# Shaping a minibinder against maltose O-acetyltransferase

Our target is maltose O-acetyltransferase from Enterobacterales, an enzyme that transfers acetyl groups to sugars. The site consists mostly of strands and loops, mixing aromatic, aliphatic and polar side chains.

Target sequence: MFNYWILLLKKRISPLAASIFFNSSQASRKKKNRILGKAGIKTNGSFTIRPPFFFEKGNILIGSNSYINSGCVILDHAQVIIGESTFIGPHVTLTTVAHPTSPAERCSRLLKQPIRIGNNVWIGAGAVILPGVTIGDGSIVAANSVVNCDVQPNSLYAGAPAVFKKNLE

Starting binder, 74 residues: SPVKVTPAQLRQIRRFVVAMAEYAGLLGKIIHDEMMDPDDPDHPIAFDAVLDGDRVIIDLTQGDRRERVVVPAS

The predicted pose of the binder on its target:
Amino acid sequence: MFNYWILLLKKRISPLAASIFFNSSQASRKKKNRILGKAGIKTNGSFTIRPPFFFEKGNILIGSNSYINSGCVILDHAQVIIGESTFIGPHVTLTTVAHPTSPAERCSRLLKQPIRIGNNVWIGAGAVILPGVTIGDGSIVAANSVVNCDVQPNSLYAGAPAVFKKNLE
Amino acid sequence: SPVKVTPAQLRQIRRFVVAMAEYAGLLGKIIHDEMMDPDDPDHPIAFDAVLDGDRVIIDLTQGDRRERVVVPAS
């Protein structure tokens, strides 16, 4: 297991090393967040992530007072921005990557598009956010939704694929 | 002692629970989630809630604290 004090001495650590420490250590939230920062996860304040948590590159911004529940996976090959006071339910997947839909091209390249999640968003358990999606401030994504399009602010979206259901204002 | 939630936090929880019941197929099911407490970041506010007719029944947990709150669904 990775030792906090050895990791603290390093200027930078890999996302893999940070994930192993984060998921196996009894260290405080502040110590764990510091190690995530050495792996590239940036913030403007305090945030909480519950283990287990998996990420690939450390290309993630998380706003203050945001909460990511257990079992989340972020494939951050392009940038993932999560705003302030945003709550992400358990087992949510954020993926910035896809393979080409053509079988002939499937293995030849990786398609990458960033994800931006606004402020005061609440993403229900088990939702999947696909490459290139922007989720507007104040919105709710229902549990187990598959979001393949932008979500308007202050709106409820639900389903697979997710569609607009109502304005929350 | 009670879980210290603000009226705004209760409105957030109620709105989320109603949304899950009506639009995620969870009507009549217990809906669980957790939210950040900015005043106590190490102890999230957790809830187990159900939409029951015109009311939302919410069981709150924060650390060792437990509380049941019943609010109107609208």
């Amino acid at each position: 297991m990775f030792n906090y004090w050895i990791l603290l001495l390093k200027k930078r650590i890999s996302p893999l090393a940070a994930s192993i420490f984060f998921n196996s250590s009894q260290a405080s939230r502040k110590k764990k967040n510091r190690i995530l920062g050495k792996a590239g996860i940036k913030t403007n304040g305090s945030f909480t992530i519950r283990p287990p948590f998996f990420f690939e590159k450390g290309n993630i911004l998380i706003g203050s007072n945001s909460y990511i529940n257990s079992g989340c996976v972020i494939l951050d090959h392009a940038q993932v921005i999560i705003g302030e006071s945003t709550f992400i339910g358990p087992h949510v997947t954020l993926t910035t990557v896809a393979h080409p839909t053509s079988p002939a091209e499937r293995c030849s390249r990786l398609l990458k598009q960033p994800i931006r999640i606004g402020n005061n968003v609440w993403i229900g358990a088990g939702a999947v956010i696909l490459p290139g999606v922007t989720i507007g401030d104040g919105s709710i994504v229902a549990a187990n939704s598959v979001v393949n399009c932008d979500v308007q602010p202050n709106s409820l979206y639900a389903g697979a694929p997710a569609v607009f259901k109502k304005n929350l204002e | 002692s009670p879980v210290k939630v603000t009226p705004a936090q209760l409105r957030q929880i109620r709105r989320f629970v109603v949304a899950m019941a009506e639009y995620a197929g969870l009507l009549g099911k217990i809906i669980h989630d957790e939210m950040m407490d900015p005043d106590d970041p190490d102890h999230p506010i957790a809830f187990d809630a159900v939409l029951d007719g015109d009311r939302v029944i919410i069981d709150l947990t924060q650390g060792d604290r437990r509380e049941r709150v019943v609010v109107p669904a609208s």

The binder meets this surface mainly through its first helix, first strand and the loop that follows. Each round mutates the current lead, the best binder so far. All structures and changes in binding come from computation, not measurement.

## Round 1

If we put glutamate in place of Asp52 and glutamine in place of Glu67, should we expect a better binder? Yes, improvement is predicted, and this becomes the current lead.

Neither strand position touches the target steadily, before or after. Binder Ala19 gains contact with target Ile140, but the contacts offer no clear explanation.

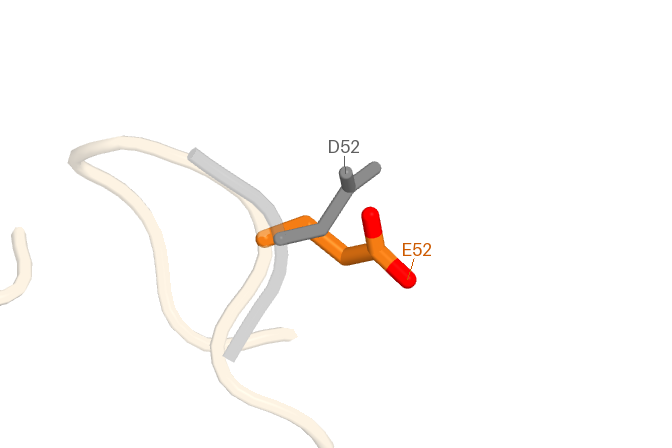
Glutamate (orange) in place of Asp52 (gray), with no target residue (blue in other close-ups) near enough to draw. Dashes in these pictures mark polar contacts in a single prediction; a bond that most other predictions lack is treated as absent in the text.

## Round 2

Is binding preserved, improved or reduced with tyrosine in place of Glu34 and leucine in place of Pro41? Greatly reduced, the prediction says.

On the binder's first strand, Glu34 forms a salt bridge with target Arg50 and both hydrogen-bonds to and rests against target Tyr67. Binder loop residue Pro41 touches target Arg29. The variant cannot be placed reliably, and either mutation could be responsible.

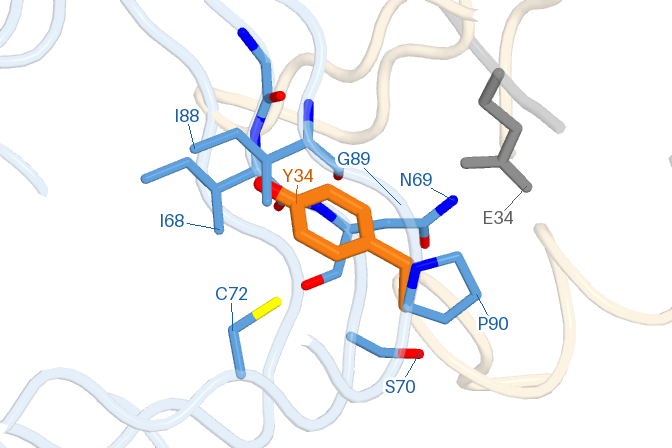
Tyrosine in place of Glu34, overlaid on the earlier pose near target Tyr67 and Asn69.

## Round 3

How do histidine in place of Arg15 and lysine in place of Glu34 affect the favorability of binding? It is predicted to fall steeply.

The binder's helical Arg15 lies against target Ile140 and Leu168; the variant has no dependable binding mode. Lysine would bring positive charge toward target Arg50, a plausible penalty, though we cannot separate the mutations.

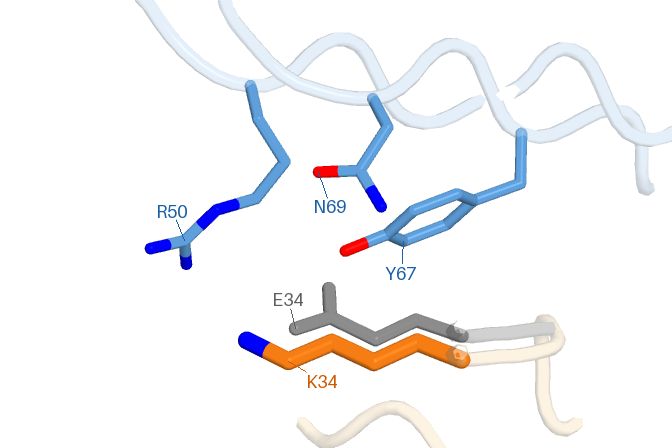
Lysine in place of Glu34, with target Arg50, Tyr67 and Asn69.

## Round 4

How does phenylalanine in place of Asp33 compare with the current lead? It probably performs far worse, so we keep the lead.

On the binder's first strand, Asp33 hydrogen-bonds to target Asn69 and Trp122 and leans on the latter. Phenylalanine cannot make those bonds, but without a trustworthy structure the cause remains uncertain.

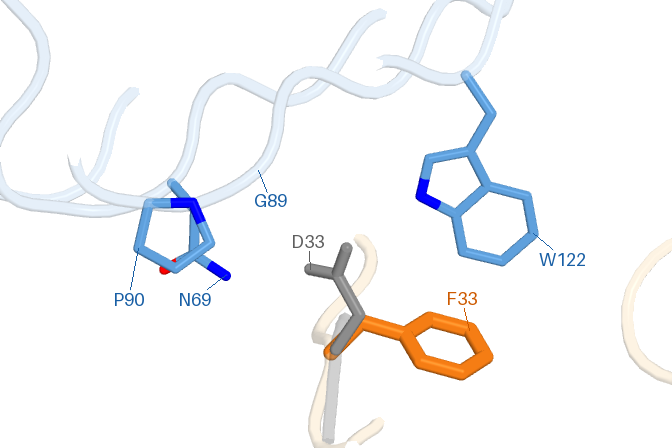
Phenylalanine in place of Asp33, overlaid on the earlier pose near target Asn69 and Trp122.

## Round 5

Do glycine in place of Ala19, glutamine in place of Glu34 and histidine in place of Phe47 make the association less stable? Yes, it is predicted to be much less stable.

No convincing complex emerges. In the lead, binder Ala19 touches target Ile140 and Leu156, and binder Phe47 meets target Trp122. A looser helix, a lost salt bridge or a more polar ring could each contribute.

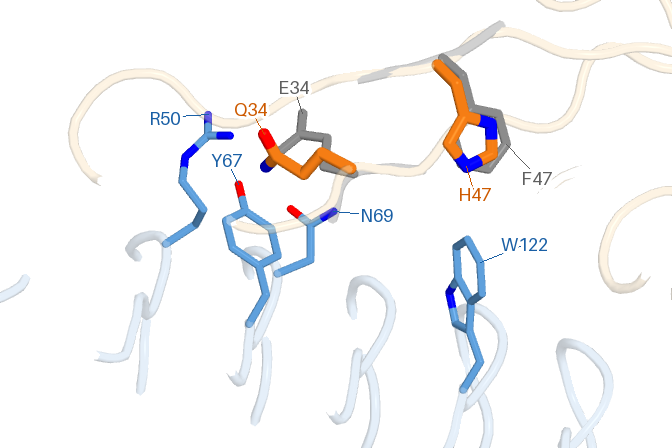
Glutamine in place of Glu34 and histidine in place of Phe47, overlaid on the earlier pose near target Arg50, Tyr67 and Trp122.

## Round 6

Do histidine in place of Gln12 and leucine in place of Glu34 leave binding intact? No, predicted binding is severely impaired.

The binder's helical Gln12 hydrogen-bonds to target Asn120, so both mutations replace polar contacts. The variant's placement is uncertain, as is each mutation's share of the damage.

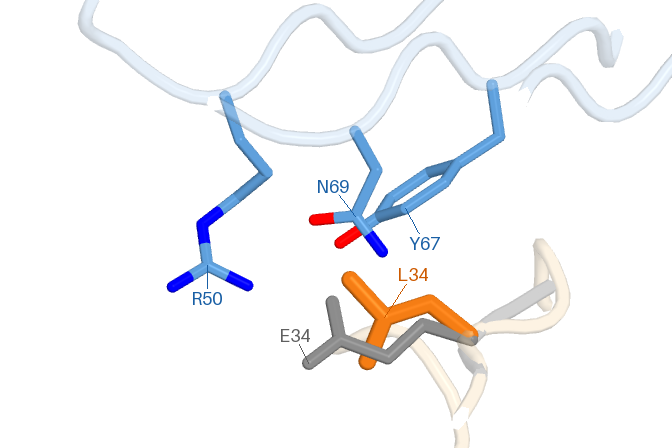
Leucine in place of Glu34, overlaid on the earlier pose near target Arg50 and Tyr67.

## Round 7

With glutamate in place of Ala8 and glutamine in place of both Met20 and Met36, should we expect improvement? Yes, better binding is expected, and all three carry forward.

Binder position 8 makes no lasting contact either way. In the helix, Gln20 keeps methionine's contact with target Ala142 and hydrogen-bonds to the backbone of target Ala143. In the loop, Gln36 stays against target Asn65 and Tyr67, trading contacts with target Ser46 and Phe47 for a hydrogen bond to Thr48. Amides may suit these polar partners, but no mutation earns sole credit.

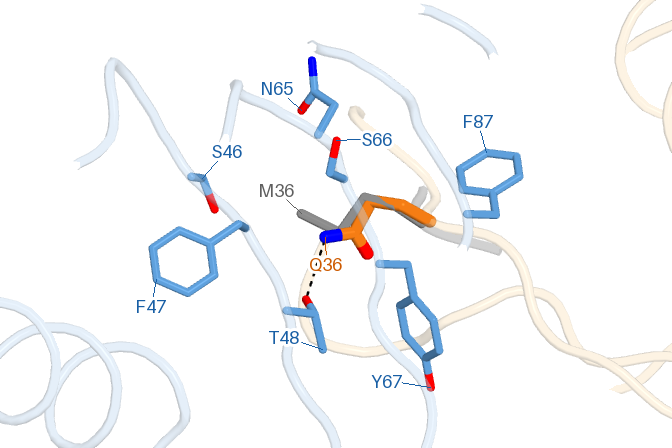
Glutamine in place of Met36, with target Thr48, Asn65 and Tyr67.

## Round 8

Does valine in place of Gln20 preserve, improve or reduce binding? It sharply reduces modelled binding.

The variant finds no reliable position. Short, branched valine may fail to reach target Ala142 and Ala143 as glutamine does, and it generally suits helices less well.

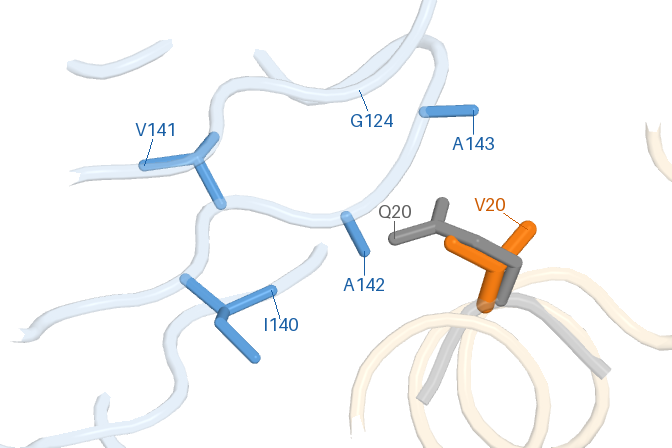
Valine in place of Gln20, overlaid on the earlier pose near target Ala142 and Ala143.

## Round 9

What happens to the favorability of binding with methionine in place of Gln20? It is essentially unaffected in the prediction, and glutamine stays.

Methionine loses the backbone hydrogen bond but touches both target Ala142 and Ala143. A long, flexible side chain seems sufficient, suggesting that round 7's gain owes more to its other mutations.

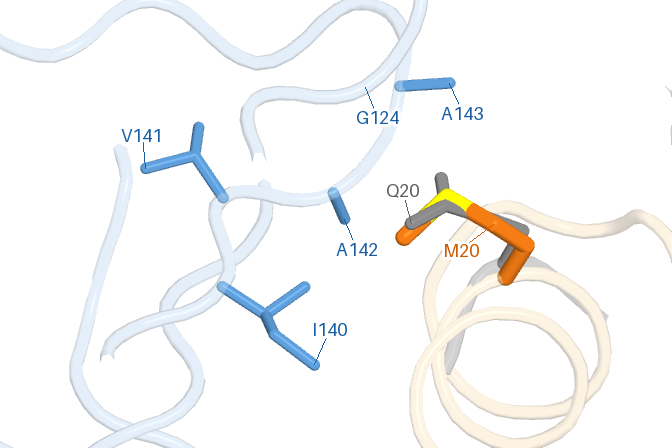
Methionine in place of Gln20, with target Ala142 and Ala143.

## Round 10

How does a binder with glutamate in place of Gln12 and asparagine in place of Asp33 compare with the current lead? It probably falls far short.

Binder Gln12 now only grazes target Phe87 and Trp122, and glutamate grazes just the tryptophan. Binder Asn33 still rests on target Trp122 but loses both of aspartate's hydrogen bonds. That uncompensated loss may matter, as may the new charge at position 12.

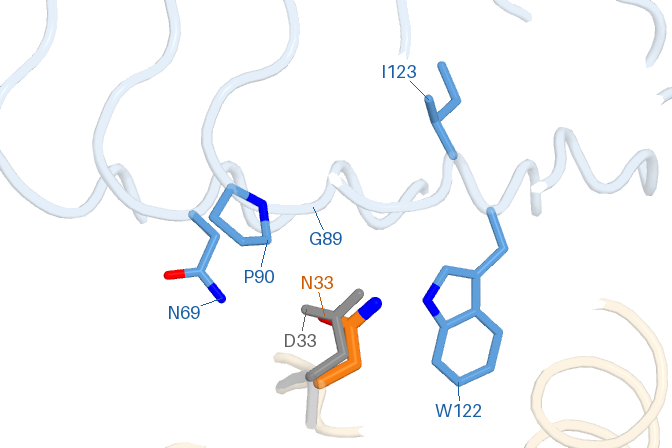
Asparagine in place of Asp33, with target Asn69 and Trp122.

## Round 11

Should aspartate in place of Arg15 and proline in place of Gln36 improve the binder? No, expect a large decline.

Binder Arg15 here contacts target Glu169 and hydrogen-bonds to its backbone, whereas aspartate merely brushes target Ile140. Proline sits against target Tyr67 and Phe87 but forfeits the bond to Thr48. Shorter reach, reversed charge or a stiffened loop could be responsible.

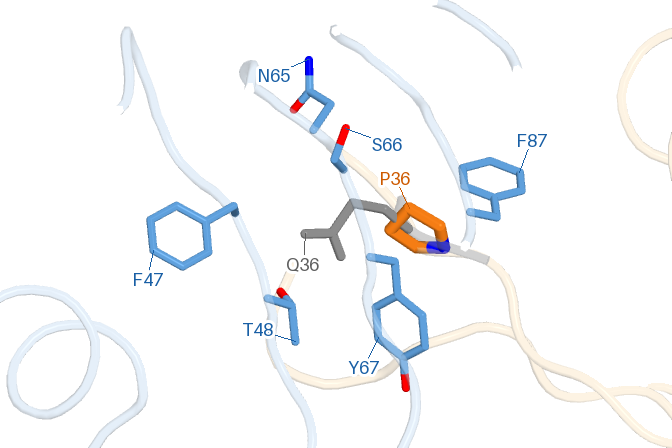
Proline in place of Gln36, with target Thr48, Tyr67 and Phe87.

## Round 12

Does leucine in place of Glu34, alone, leave binding intact? No, computed binding suffers badly.

No credible complex forms, and this time the mutation is isolated. Leucine can neither pair with target Arg50 nor hydrogen-bond to target Tyr67, suggesting that those interactions anchor the binder.

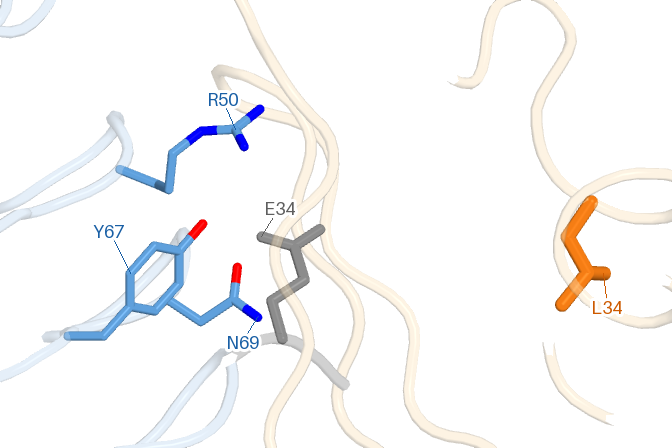
Leucine in place of Glu34, overlaid on the earlier pose near target Arg50, Tyr67 and Asn69.

## Round 13

If we introduce histidine in place of Ala24, should we expect a gain? No, expect a steep decline.

Just beyond the binder's helix, histidine keeps alanine's contact with target Ala143 and hydrogen-bonds to its backbone. Binder Glu22 gains a salt bridge to target Lys166, and binder Tyr23 bonds to the backbone of target Gly159. However, Tyr23 leaves target Leu156, and binder Asp33 loses its bond to target Asn69. The larger residue may shift the fit at a cost exceeding those gains.

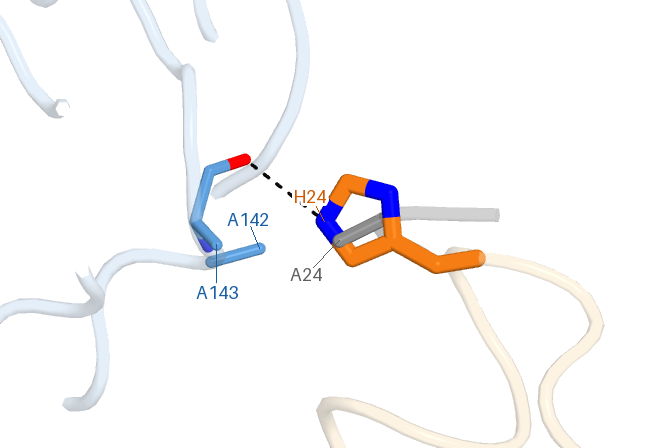
Histidine in place of Ala24, with target Ala142 and Ala143.

## Round 14

Is binding preserved, improved or reduced by tyrosine in place of Gln20, leucine in place of Glu34 and methionine in place of Pro44? Heavily reduced, by prediction.

Binder loop residue Pro44 normally rests on target Tyr67; the variant's contacts are unresolved. Leucine at 34 is already damaging alone, so we learn little about its companions.

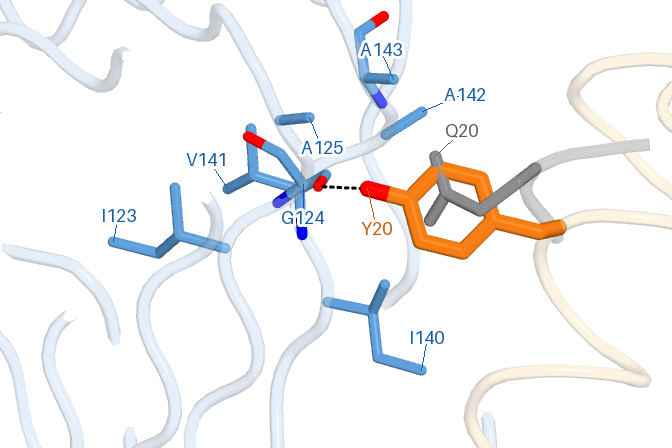
Tyrosine in place of Gln20, with target Ile140, Ala142 and Ala143.

## Round 15

How does methionine in place of Glu34 affect the favorability of binding? It drops greatly in the calculation.

Again the binder cannot be positioned with confidence. Methionine offers length and flexibility, so the missing ingredient is probably the carboxylate that engages target Arg50 and Tyr67.

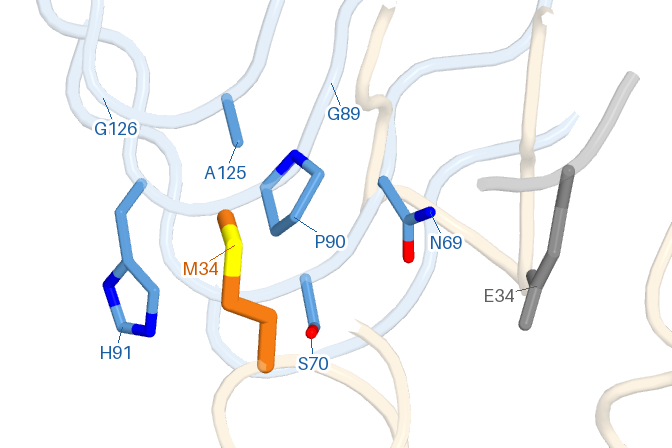
Methionine in place of Glu34, overlaid on the earlier pose near target Asn69, Pro90 and His91.

## Round 16

How do histidine in place of Phe16, proline in place of Gln36 and aspartate in place of Pro41 fare against the current lead? Together they probably do far worse.

The binder's helical Phe16 covers target Trp122, Gly124 and Ile140, a largely nonpolar patch that may suit histidine poorly. The loop mutations also put contacts with target Thr48 and Arg29 at risk. With no dependable structure, we cannot apportion blame.

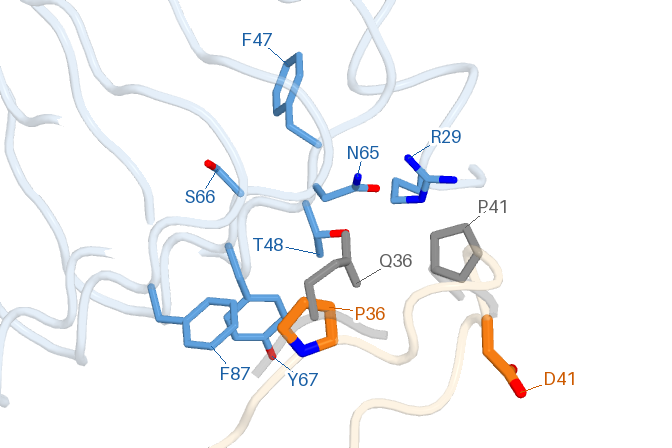
Proline in place of Gln36 and aspartate in place of Pro41, with target Arg29, Thr48 and Tyr67.

## Round 17

Does phenylalanine in place of Asp33 make the current lead's association less stable? No, it is predicted to become more stable, and the mutation carries forward.

The ring gives up aspartate's hydrogen bonds and lies against target Phe87, Gly89 and Trp122. Binder Gln12 and Met35 also settle against that tryptophan, and binder Arg15 bonds to the backbone of target Leu168. Burying aromatic surface plausibly repays the lost bonds.

The same mutation fares very badly in round 4. Only round 7's mutations separate the two backgrounds, so one or more apparently lets the ring fit, though the contacts do not show how.

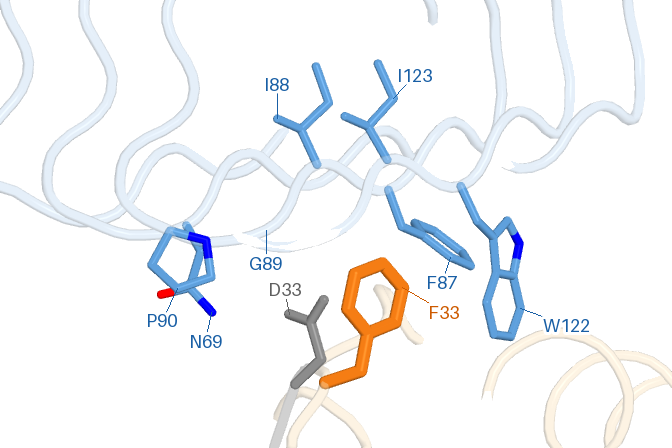
Phenylalanine in place of Asp33, with target Phe87, Gly89 and Trp122.

## Round 18

Do asparagine in place of Arg15, phenylalanine in place of Tyr23 and asparagine in place of Gln36 leave binding intact? Yes, predicted binding is essentially untouched, and the lead stands.

Binder Asn15 touches target Leu168 without arginine's hydrogen bond. Binder Phe23 keeps tyrosine's contacts with target Leu156, Ala158 and Lys165, suggesting the hydroxyl is dispensable. Binder Asn36 hydrogen-bonds to target Asn65 instead of Thr48, and binder Gln12 regains its bond to target Asn120.

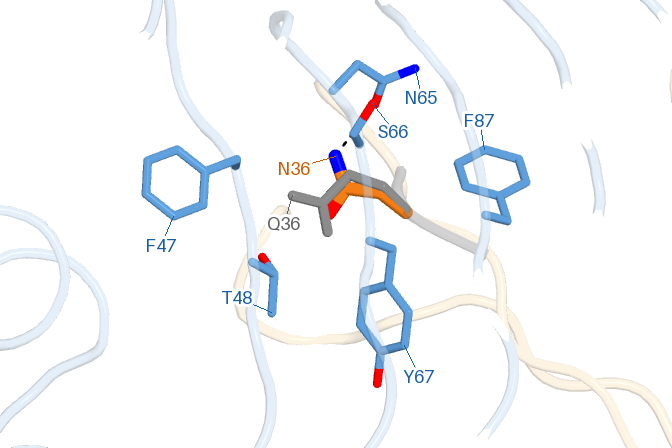
Asparagine in place of Gln36, with target Thr48, Asn65 and Tyr67.

## What does this target want?

The best design comes from round 17 and is predicted to bind far better than the start. It carries the new residues Glu8, Gln20, Phe33, Gln36, Glu52 and Gln67.

Final sequence: SPVKVTPEQLRQIRRFVVAQAEYAGLLGKIIHFEMQDPDDPDHPIAFDAVLEGDRVIIDLTQGDRRQRVVVPAS

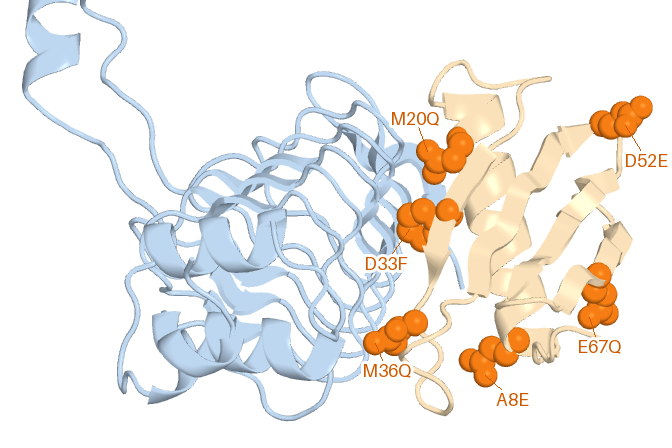
The final complex, with the target pale blue, the binder pale orange and side chains that differ from the start as orange spheres.

Above all, the predictions favor glutamate at binder position 34, facing target Arg50 and Tyr67. Every variant replacing it fares far worse, including leucine and methionine alone. They also favor nonpolar packing around target Trp122, supplied by binder Phe16, Phe33, Met35 and Phe47, although only Phe33 is tested alone and its benefit depends on the background.

Along the binder's helix, they favor flexible glutamine or methionine at 20 and accept tyrosine or phenylalanine at 23, with small alanine preferred just beyond, at 24. In the loop, either amide appears acceptable at 36, while binder Pro41 and Asp42 remain against target Arg29.

The predictions argue against losing the carboxylate at 34, valine at 20 and histidine at 24. Proline at 36 is suspect too, though it appears only alongside other mutations.